# A minibinder against a plant armadillo repeat protein

A phenylalanine on one of the target's helices lay at the centre of this binding site, with leucines, an isoleucine, a second phenylalanine and a tryptophan nearby. The target was an armadillo repeat-containing domain-containing protein from flowering plants (Mesangiospermae), possibly a single domain of it.

Target sequence: MFTNAQLQVERTGRGGTLREQYLQLNILELFLDCITEPNEWLVEFGVGGICNSCADPANASVITQCGGIPLVVQCLSSPVKNTVNYALGGLYYLCNPSTEKRF

Starting binder, 91 residues: MSEEEKKEIKKLSKELKKPLLKYFEKHGFDEESFEDALKLIVDVLLNPDKVPIEEIVEVLIIVVKVIAEGGGSSAAIKILRMLRDIVLKRL

Predicted structure:
């Protein structure tokens, strides 16, 4: 299921070209779509991608707007150890937004 | 990149041939398209900095689709993880 992440690219105005911003959003959507797959290796791939992406608060904001938090929460029930570890790391970032306000 | 890593990539690429070909045949893609995709996958794995990011993303999507349609061999999964690392590093 696809989201309005492409529209968020234009609003954020983050660095790089507009084309690079489209690619970044498409990758985040791919990761989220993989989390919904029945294949546990695709789920691990997807939530690992989300966890690594969430260190950037702009990505964390997009992921949250795309409904990513409940998807990542579902991964906590996975029998795959890496999937659970990535889900915990991803939720840390998604539930503790950037410290940009501290500067 | 070490010579050991290059040898592993070549081994994984050879093992990917069958599930990739099965995917391409199932979807009616011709032999030239299969050979081009396989070559591009190898190029991305061996020389990720020399391949435009758009092509790396295309390769990643192909491997995801192969795995989703039952081509999830050990080689395909290892390649998927390598491609994820490459994409995240570039973006």

The binder met the target with its third and fourth helices. Each design was made from the running best and compared with it. All structures and outcomes here were predicted by computation, and none was tested in an experiment.

## 1. Arg84 to His and Leu88 to His

For this double histidine variant, predicted affinity fell sharply relative to the starting design. On the binder's fourth helix, Arg84 had lain against target Phe31, Phe45 and Gly48 and hydrogen bonded to the backbone of Glu44 and Phe45. Leu88 had met target Phe31 and Asn52. The variant could not be placed reliably. Histidine lacks both arginine's reach and leucine's nonpolar surface, so either substitution could have been responsible.

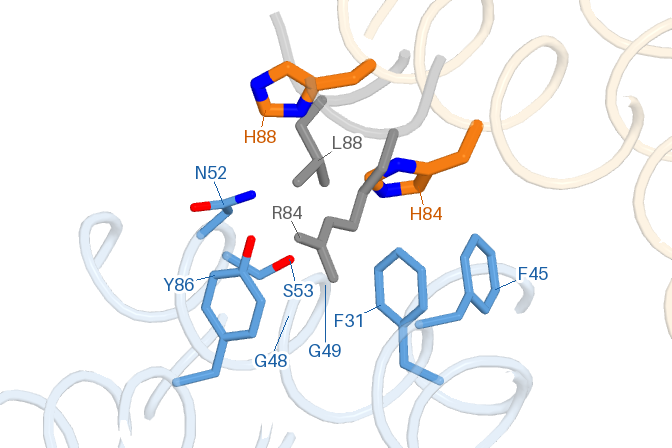
Arg84 to His and Leu88 to His near target Phe31, Phe45 and Asn52, with old side chains in gray, new ones in orange and target residues in blue. In every panel, a dashed line is a polar contact in that particular model; only those that persist from model to model count as bonds in the text.

## 2. Val64 to Phe and Leu80 to Phe

All told, this variant was predicted to bind far more weakly. Binder Val64, on the third helix, had sat against target Leu30, Cys34 and Phe45, and binder Leu80, on the fourth, also met Phe45. No trustworthy binding mode emerged. Two added rings may have overfilled the space around Phe45, although their effects could not be separated.

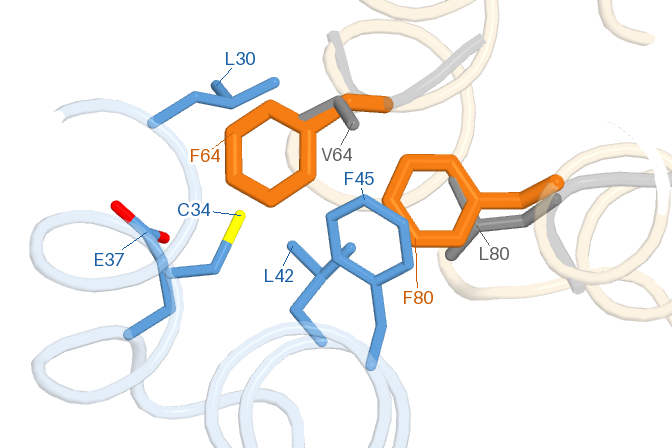
Val64 to Phe and Leu80 to Phe near target Leu30, Cys34 and Phe45, with the variant laid onto the earlier design's pose.

## 3. Leu80 to Lys and Leu91 to Ile

Versus the running best, this variant was probably a much weaker binder, according to the model. Binder Leu80 had covered target Phe45, while the terminal Leu91 rested on target Ile27. The variant's position on the target was uncertain. Burying a lysine charge in a nonpolar contact seemed the likelier problem, but neither substitution was tried alone.

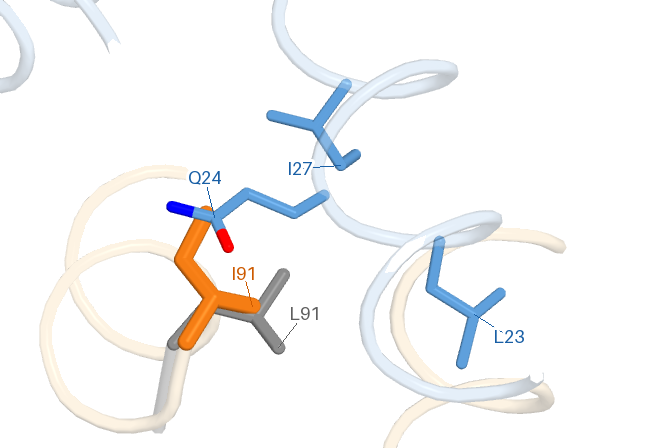
Leu91 to Ile near target Leu23, Gln24 and Ile27, with the variant laid onto the earlier design's pose.

## 4. Arg84 to Phe

With phenylalanine at binder position 84, computed affinity dropped steeply. The model found no dependable arrangement for the complex. A ring might seem a good match for target Phe31 and Phe45, but it cannot donate arginine's hydrogen bonds to the target backbone, and its rigid shape may have fitted poorly.

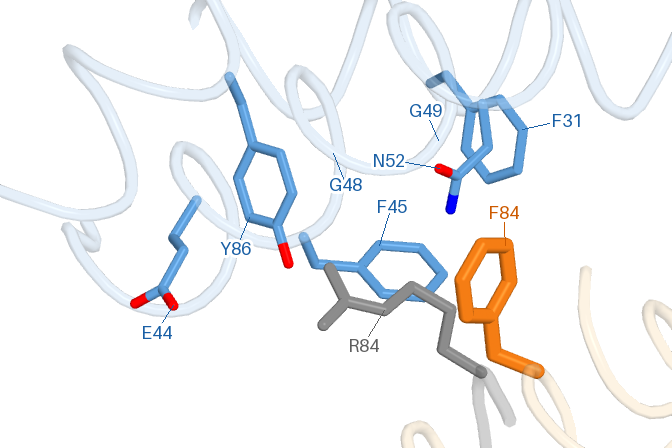
Arg84 to Phe near target Phe31, Glu44, Phe45 and Gly48.

## 5. Ala68 to Lys

Overall, the Lys68 variant was predicted to bind the target more strongly. Alanine, on the binder's third helix, had only grazed target Glu37 and Leu42. Lysine lay along Glu37 and formed salt bridges with both it and Asp33. A long, positive side chain evidently suited this acidic edge of the site, and the design became the running best.

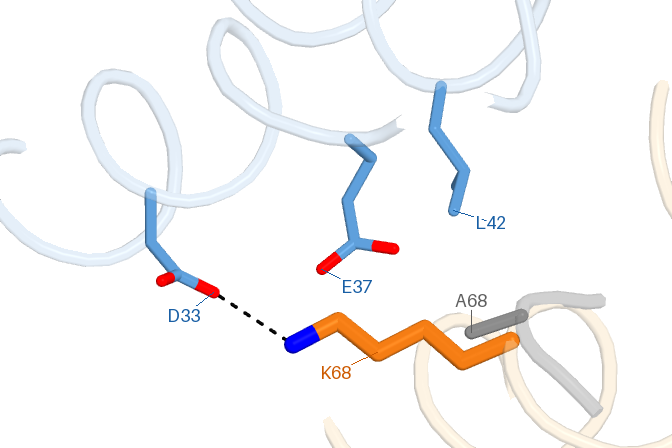
Ala68 to Lys beside target Asp33, Glu37 and Leu42.

## 6. Arg81 to Asn

Against the running best, the Asn81 variant was expected to be the stronger binder, and it was carried forward. Arg81, on the binder's fourth helix, had formed a salt bridge with target Glu44, whereas asparagine just brushed Phe45. Binder Arg84 also lost its salt bridge and backbone hydrogen bond to Glu44. These losses did not explain the gain, but they suggested that pairing with Glu44 was dispensable.

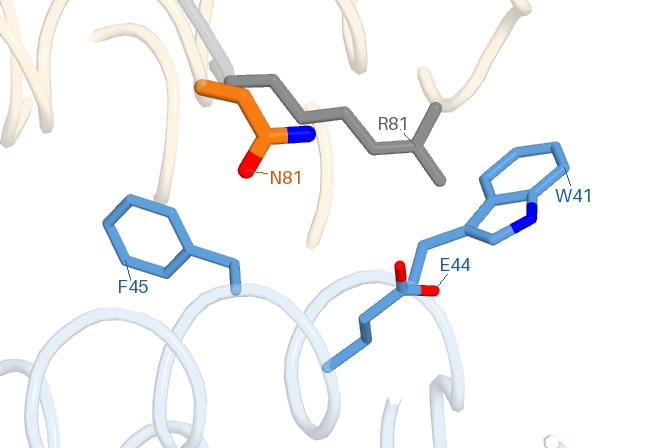
Arg81 to Asn near target Trp41, Glu44 and Phe45.

## 7. Arg84 to Lys

For the Lys84 variant, modelled affinity fell far below that of the running best. Lysine still lay against target Phe31 and Phe45, but the hydrogen bond to the Phe45 backbone disappeared and the binder shifted on the target. Positive charge alone was apparently not enough to replace arginine's flat guanidinium group with its several hydrogen bond donors.

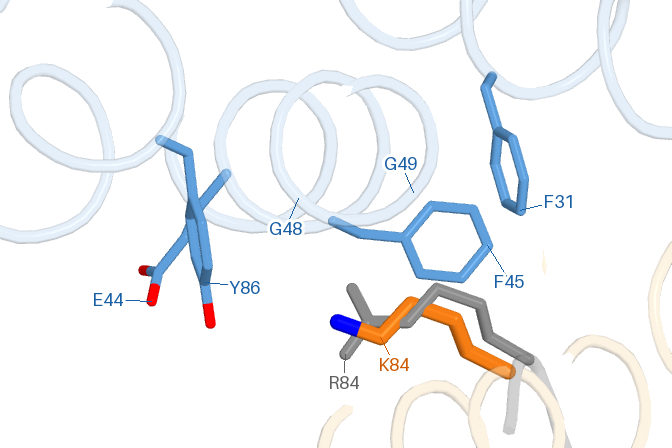
Arg84 to Lys near target Phe31, Glu44 and Phe45.

## 8. Glu54 to Arg

In all, the Arg54 variant was computed to bind much more weakly. Glu54, on the binder's third helix, had rested against target Arg19 and Leu23 and formed a salt bridge with Arg19. Arginine kept only a glancing contact with Leu23. Reversing the charge probably turned attraction to Arg19 into repulsion.

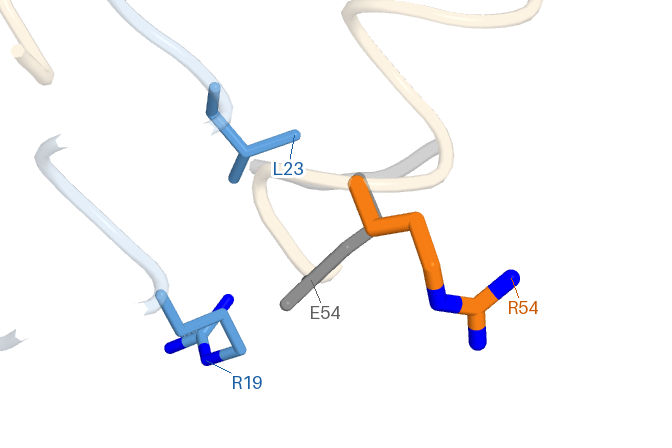
Glu54 to Arg beside target Arg19 and Leu23.

## 9. Asp36 to Asn and Leu60 to Met

Compared with the running best, this variant was predicted to be the stronger binder, and both substitutions were kept. Binder position 36, on the second helix, had no lasting target contact in either form. On the third helix, Leu60 had met target Leu30 and Phe45, while methionine met Phe45 alone. Methionine's flexibility or the removal of a negative charge might have helped, but the contacts identified no cause.

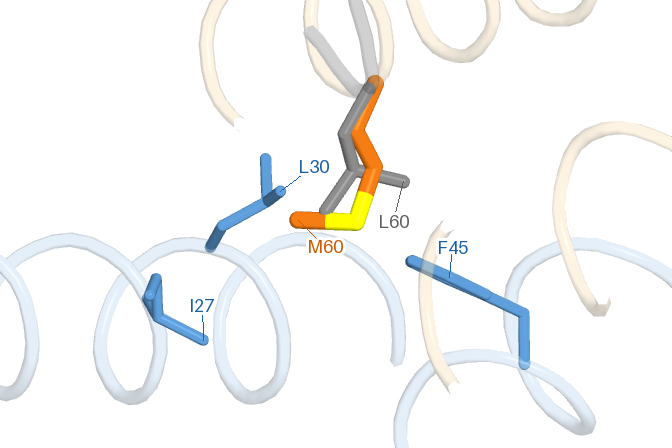
Leu60 to Met near target Ile27, Leu30 and Phe45.

## 10. Leu88 to Val

With valine at binder position 88, predicted affinity rose, making this the running best. Leucine had by then contacted only target Phe31, whereas valine met both Phe31 and Asn52. Binder Met60 gained contact with target Phe31, Arg84 with Gly49 and Leu91 with Ile27, although binder Val57 lost target Leu23. The smaller side chain may have let the fourth helix settle closer.

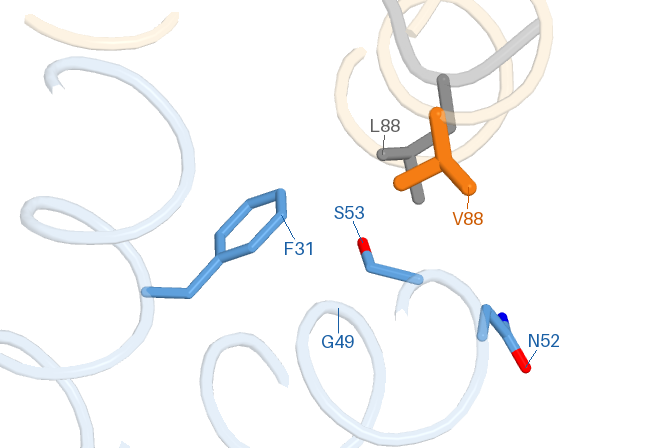
Leu88 to Val near target Phe31, Gly49 and Asn52.

## 11. Arg84 to Lys, with Val88 present

All told, lysine in this newer background was again predicted to bind far more weakly. It kept arginine's contacts with target Phe31, Phe45 and Gly49 but made no hydrogen bond to the Phe45 backbone. Binder Met60 also lost target Phe31, and Leu91 lost target Gln24. The same bond was missing in design 7, strengthening the inference that it mattered.

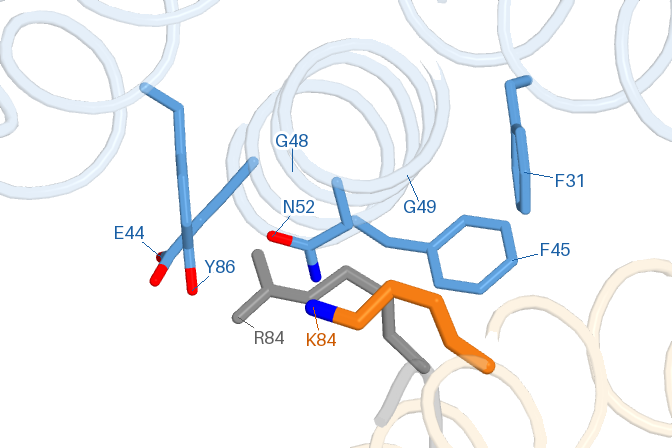
Arg84 to Lys near target Phe31, Phe45 and Gly49.

## 12. Arg84 to Gln

Versus the running best, the Gln84 variant was the weaker binder in the predictions. Glutamine preserved the contacts with target Phe31, Phe45 and Gly49, kept the hydrogen bond to the Phe45 backbone and added one to the Gly49 backbone. That bonding may explain why it cost less than lysine or phenylalanine. Arginine's remaining advantage could have come from its length, charge or broader flat end.

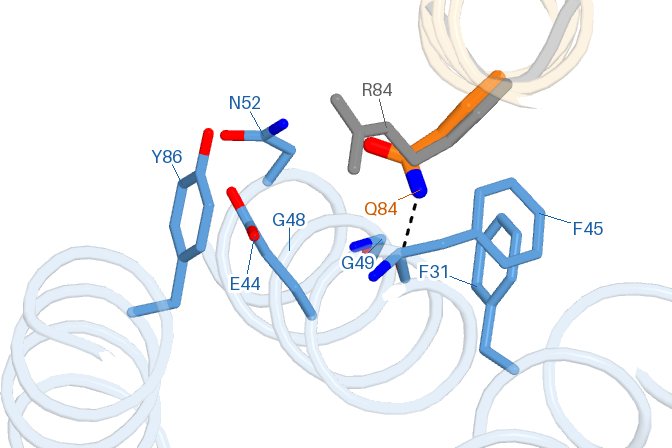
Arg84 to Gln near target Phe31, Phe45 and Gly49.

## 13. Asn81 to Gly

For the Gly81 variant, expected affinity fell sharply. Binder Asn81 had made only marginal contact with target Phe45, and glycine made no persistent contact. So small a change hardly accounted for the result. Glycine may instead have loosened the fourth helix, which carried Leu80 and Arg84.

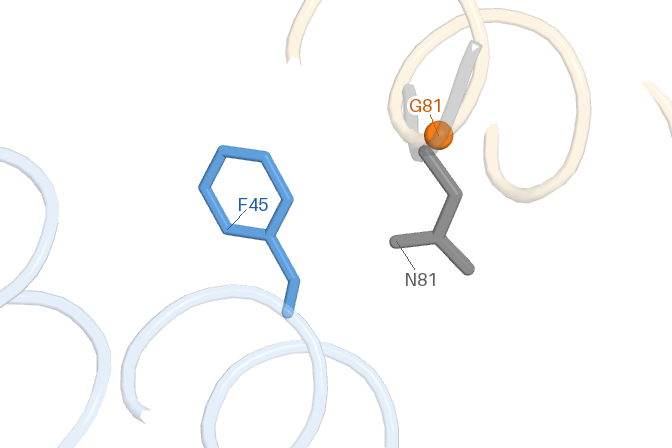
Asn81 to Gly beside target Phe45.

## 14. Ile67 to His

On balance, the His67 variant was modelled as binding much more weakly. Like isoleucine, histidine reached from the binder's third helix to target Leu42, and it added a hydrogen bond to Asn39. Binder Glu54 gained contact with target Leu23 and Ser74 with Trp41, but Lys68 lost its salt bridge to target Asp33. The additions apparently could not offset that loss and the placement of a polar ring against leucine.

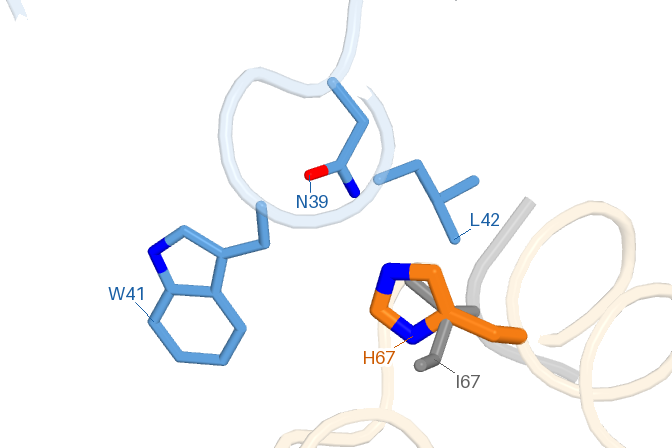
Ile67 to His near target Asn39, Trp41 and Leu42.

## 15. Ser73 to Gly and Leu80 to Met

Relative to the running best, this variant was predicted to be the weaker binder. Ser73, in a binder loop, had skimmed target Trp41, and glycine lost that touch. Met80 kept leucine's contact with target Phe45 and reached Leu42, as did binder Lys68. However, binder Met60 and Ile61 lost target Leu30, and Val64 lost Cys34. The third helix may have been eased away, though neither substitution could be singled out.

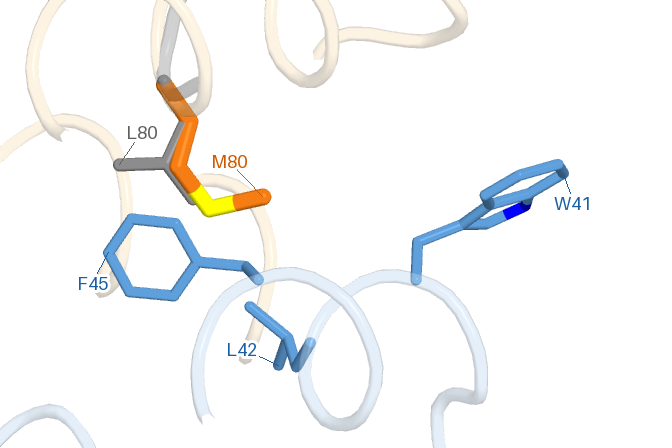
Leu80 to Met near target Trp41, Leu42 and Phe45, with the old binder laid onto the new pose.

## 16. Ser73 to Pro

With proline at binder position 73, computed affinity declined. Serine's faint contact with target Trp41 vanished, and binder Met60 lost target Phe31. Both this design and the glycine-containing one may have altered the loop that sets the interface helices against each other, but the contacts gave only weak support for that reading.

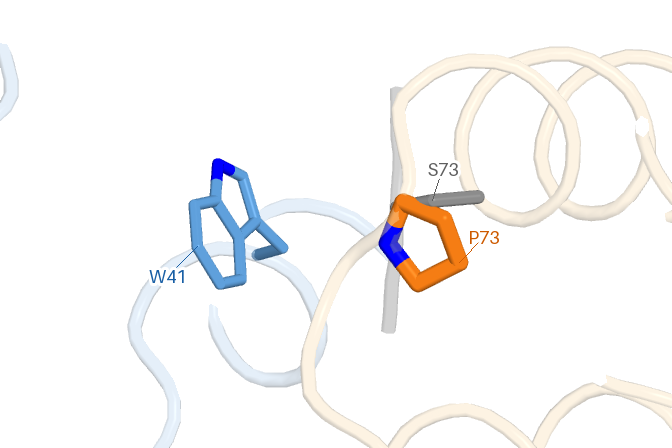
Ser73 to Pro beside target Trp41.

## 17. Ile53 to Leu and Ile61 to Lys

Taken together, these substitutions on the binder's third helix were predicted to strengthen binding, and both were carried forward. Leu53 met target Leu23 as isoleucine had. Lys61 retained isoleucine's contact with target Leu30 and added a hydrogen bond to Asn26, while binder Glu54 regained contact with Leu23. Lysine's nonpolar stem and charged tip plausibly suited this mixed surface, although its contribution was not isolated.

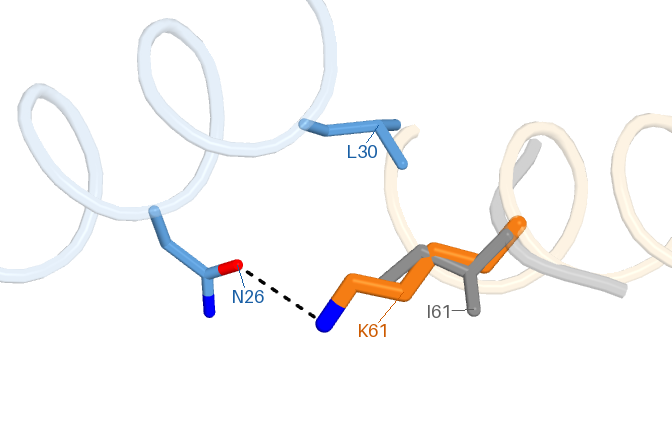
Ile61 to Lys beside target Asn26 and Leu30.

## 18. Leu80 to Ile

Versus the running best, the Ile80 variant was predicted to be about an equally good binder. Both side chains rested on target Phe45, although binder Lys61 lost its contact with target Leu30. The position seemed to accept either aliphatic shape at this size. Leucine was retained.

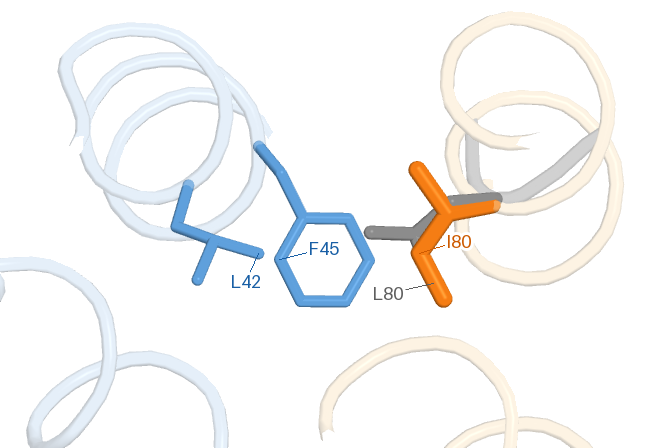
Leu80 to Ile near target Leu42 and Phe45.

## The final design

Design 17 was the best overall, with a confidently modelled interface and far stronger predicted binding than the start. It carried Asp36 to Asn, Ile53 to Leu, Leu60 to Met, Ile61 to Lys, Ala68 to Lys, Arg81 to Asn and Leu88 to Val.

Final sequence: MSEEEKKEIKKLSKELKKPLLKYFEKHGFDEESFENALKLIVDVLLNPDKVPLEEIVEVMKIVVKVIKEGGGSSAAIKILNMLRDIVVKRL

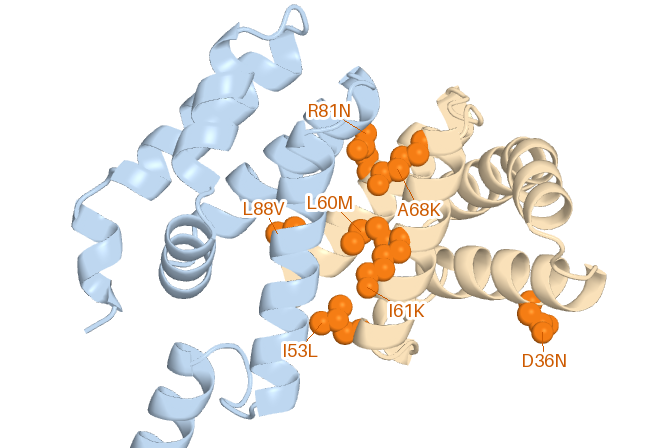
The final complex, with the target in pale blue, the binder in pale orange and side chains that differ from the start as orange spheres.

## What this target wants from a binder

The predictions favored moderately sized nonpolar side chains around target Phe45 and Phe31: methionine at binder position 60, valine at 64 and 88, and leucine or isoleucine at 80. Binder Ile67 covered target Leu42. Leu53, Val57, Ile77, Val87 and Leu91 extended the binder's nonpolar surface across target Leu23, Ile27 and Trp41.

Arginine was preferred at binder position 84, where it lay against both phenylalanines and hydrogen bonded to the Phe45 backbone. At the edges, the predictions favored binder Glu54 opposite target Arg19 and Lys68 opposite Asp33 and Glu37. Lys61, reaching target Asn26, helped as part of a pair. Asparagine at 81 outperformed an arginine paired with target Glu44.

The predictions argued against replacing Arg84, reversing the charge at 54, or placing histidine at 67, glycine at 81 or proline at 73. Paired substitutions also cast doubt on aromatic rings at 64 and 80 and on lysine at 80. Extra contacts did not reliably raise predicted affinity, particularly when established ones were lost elsewhere.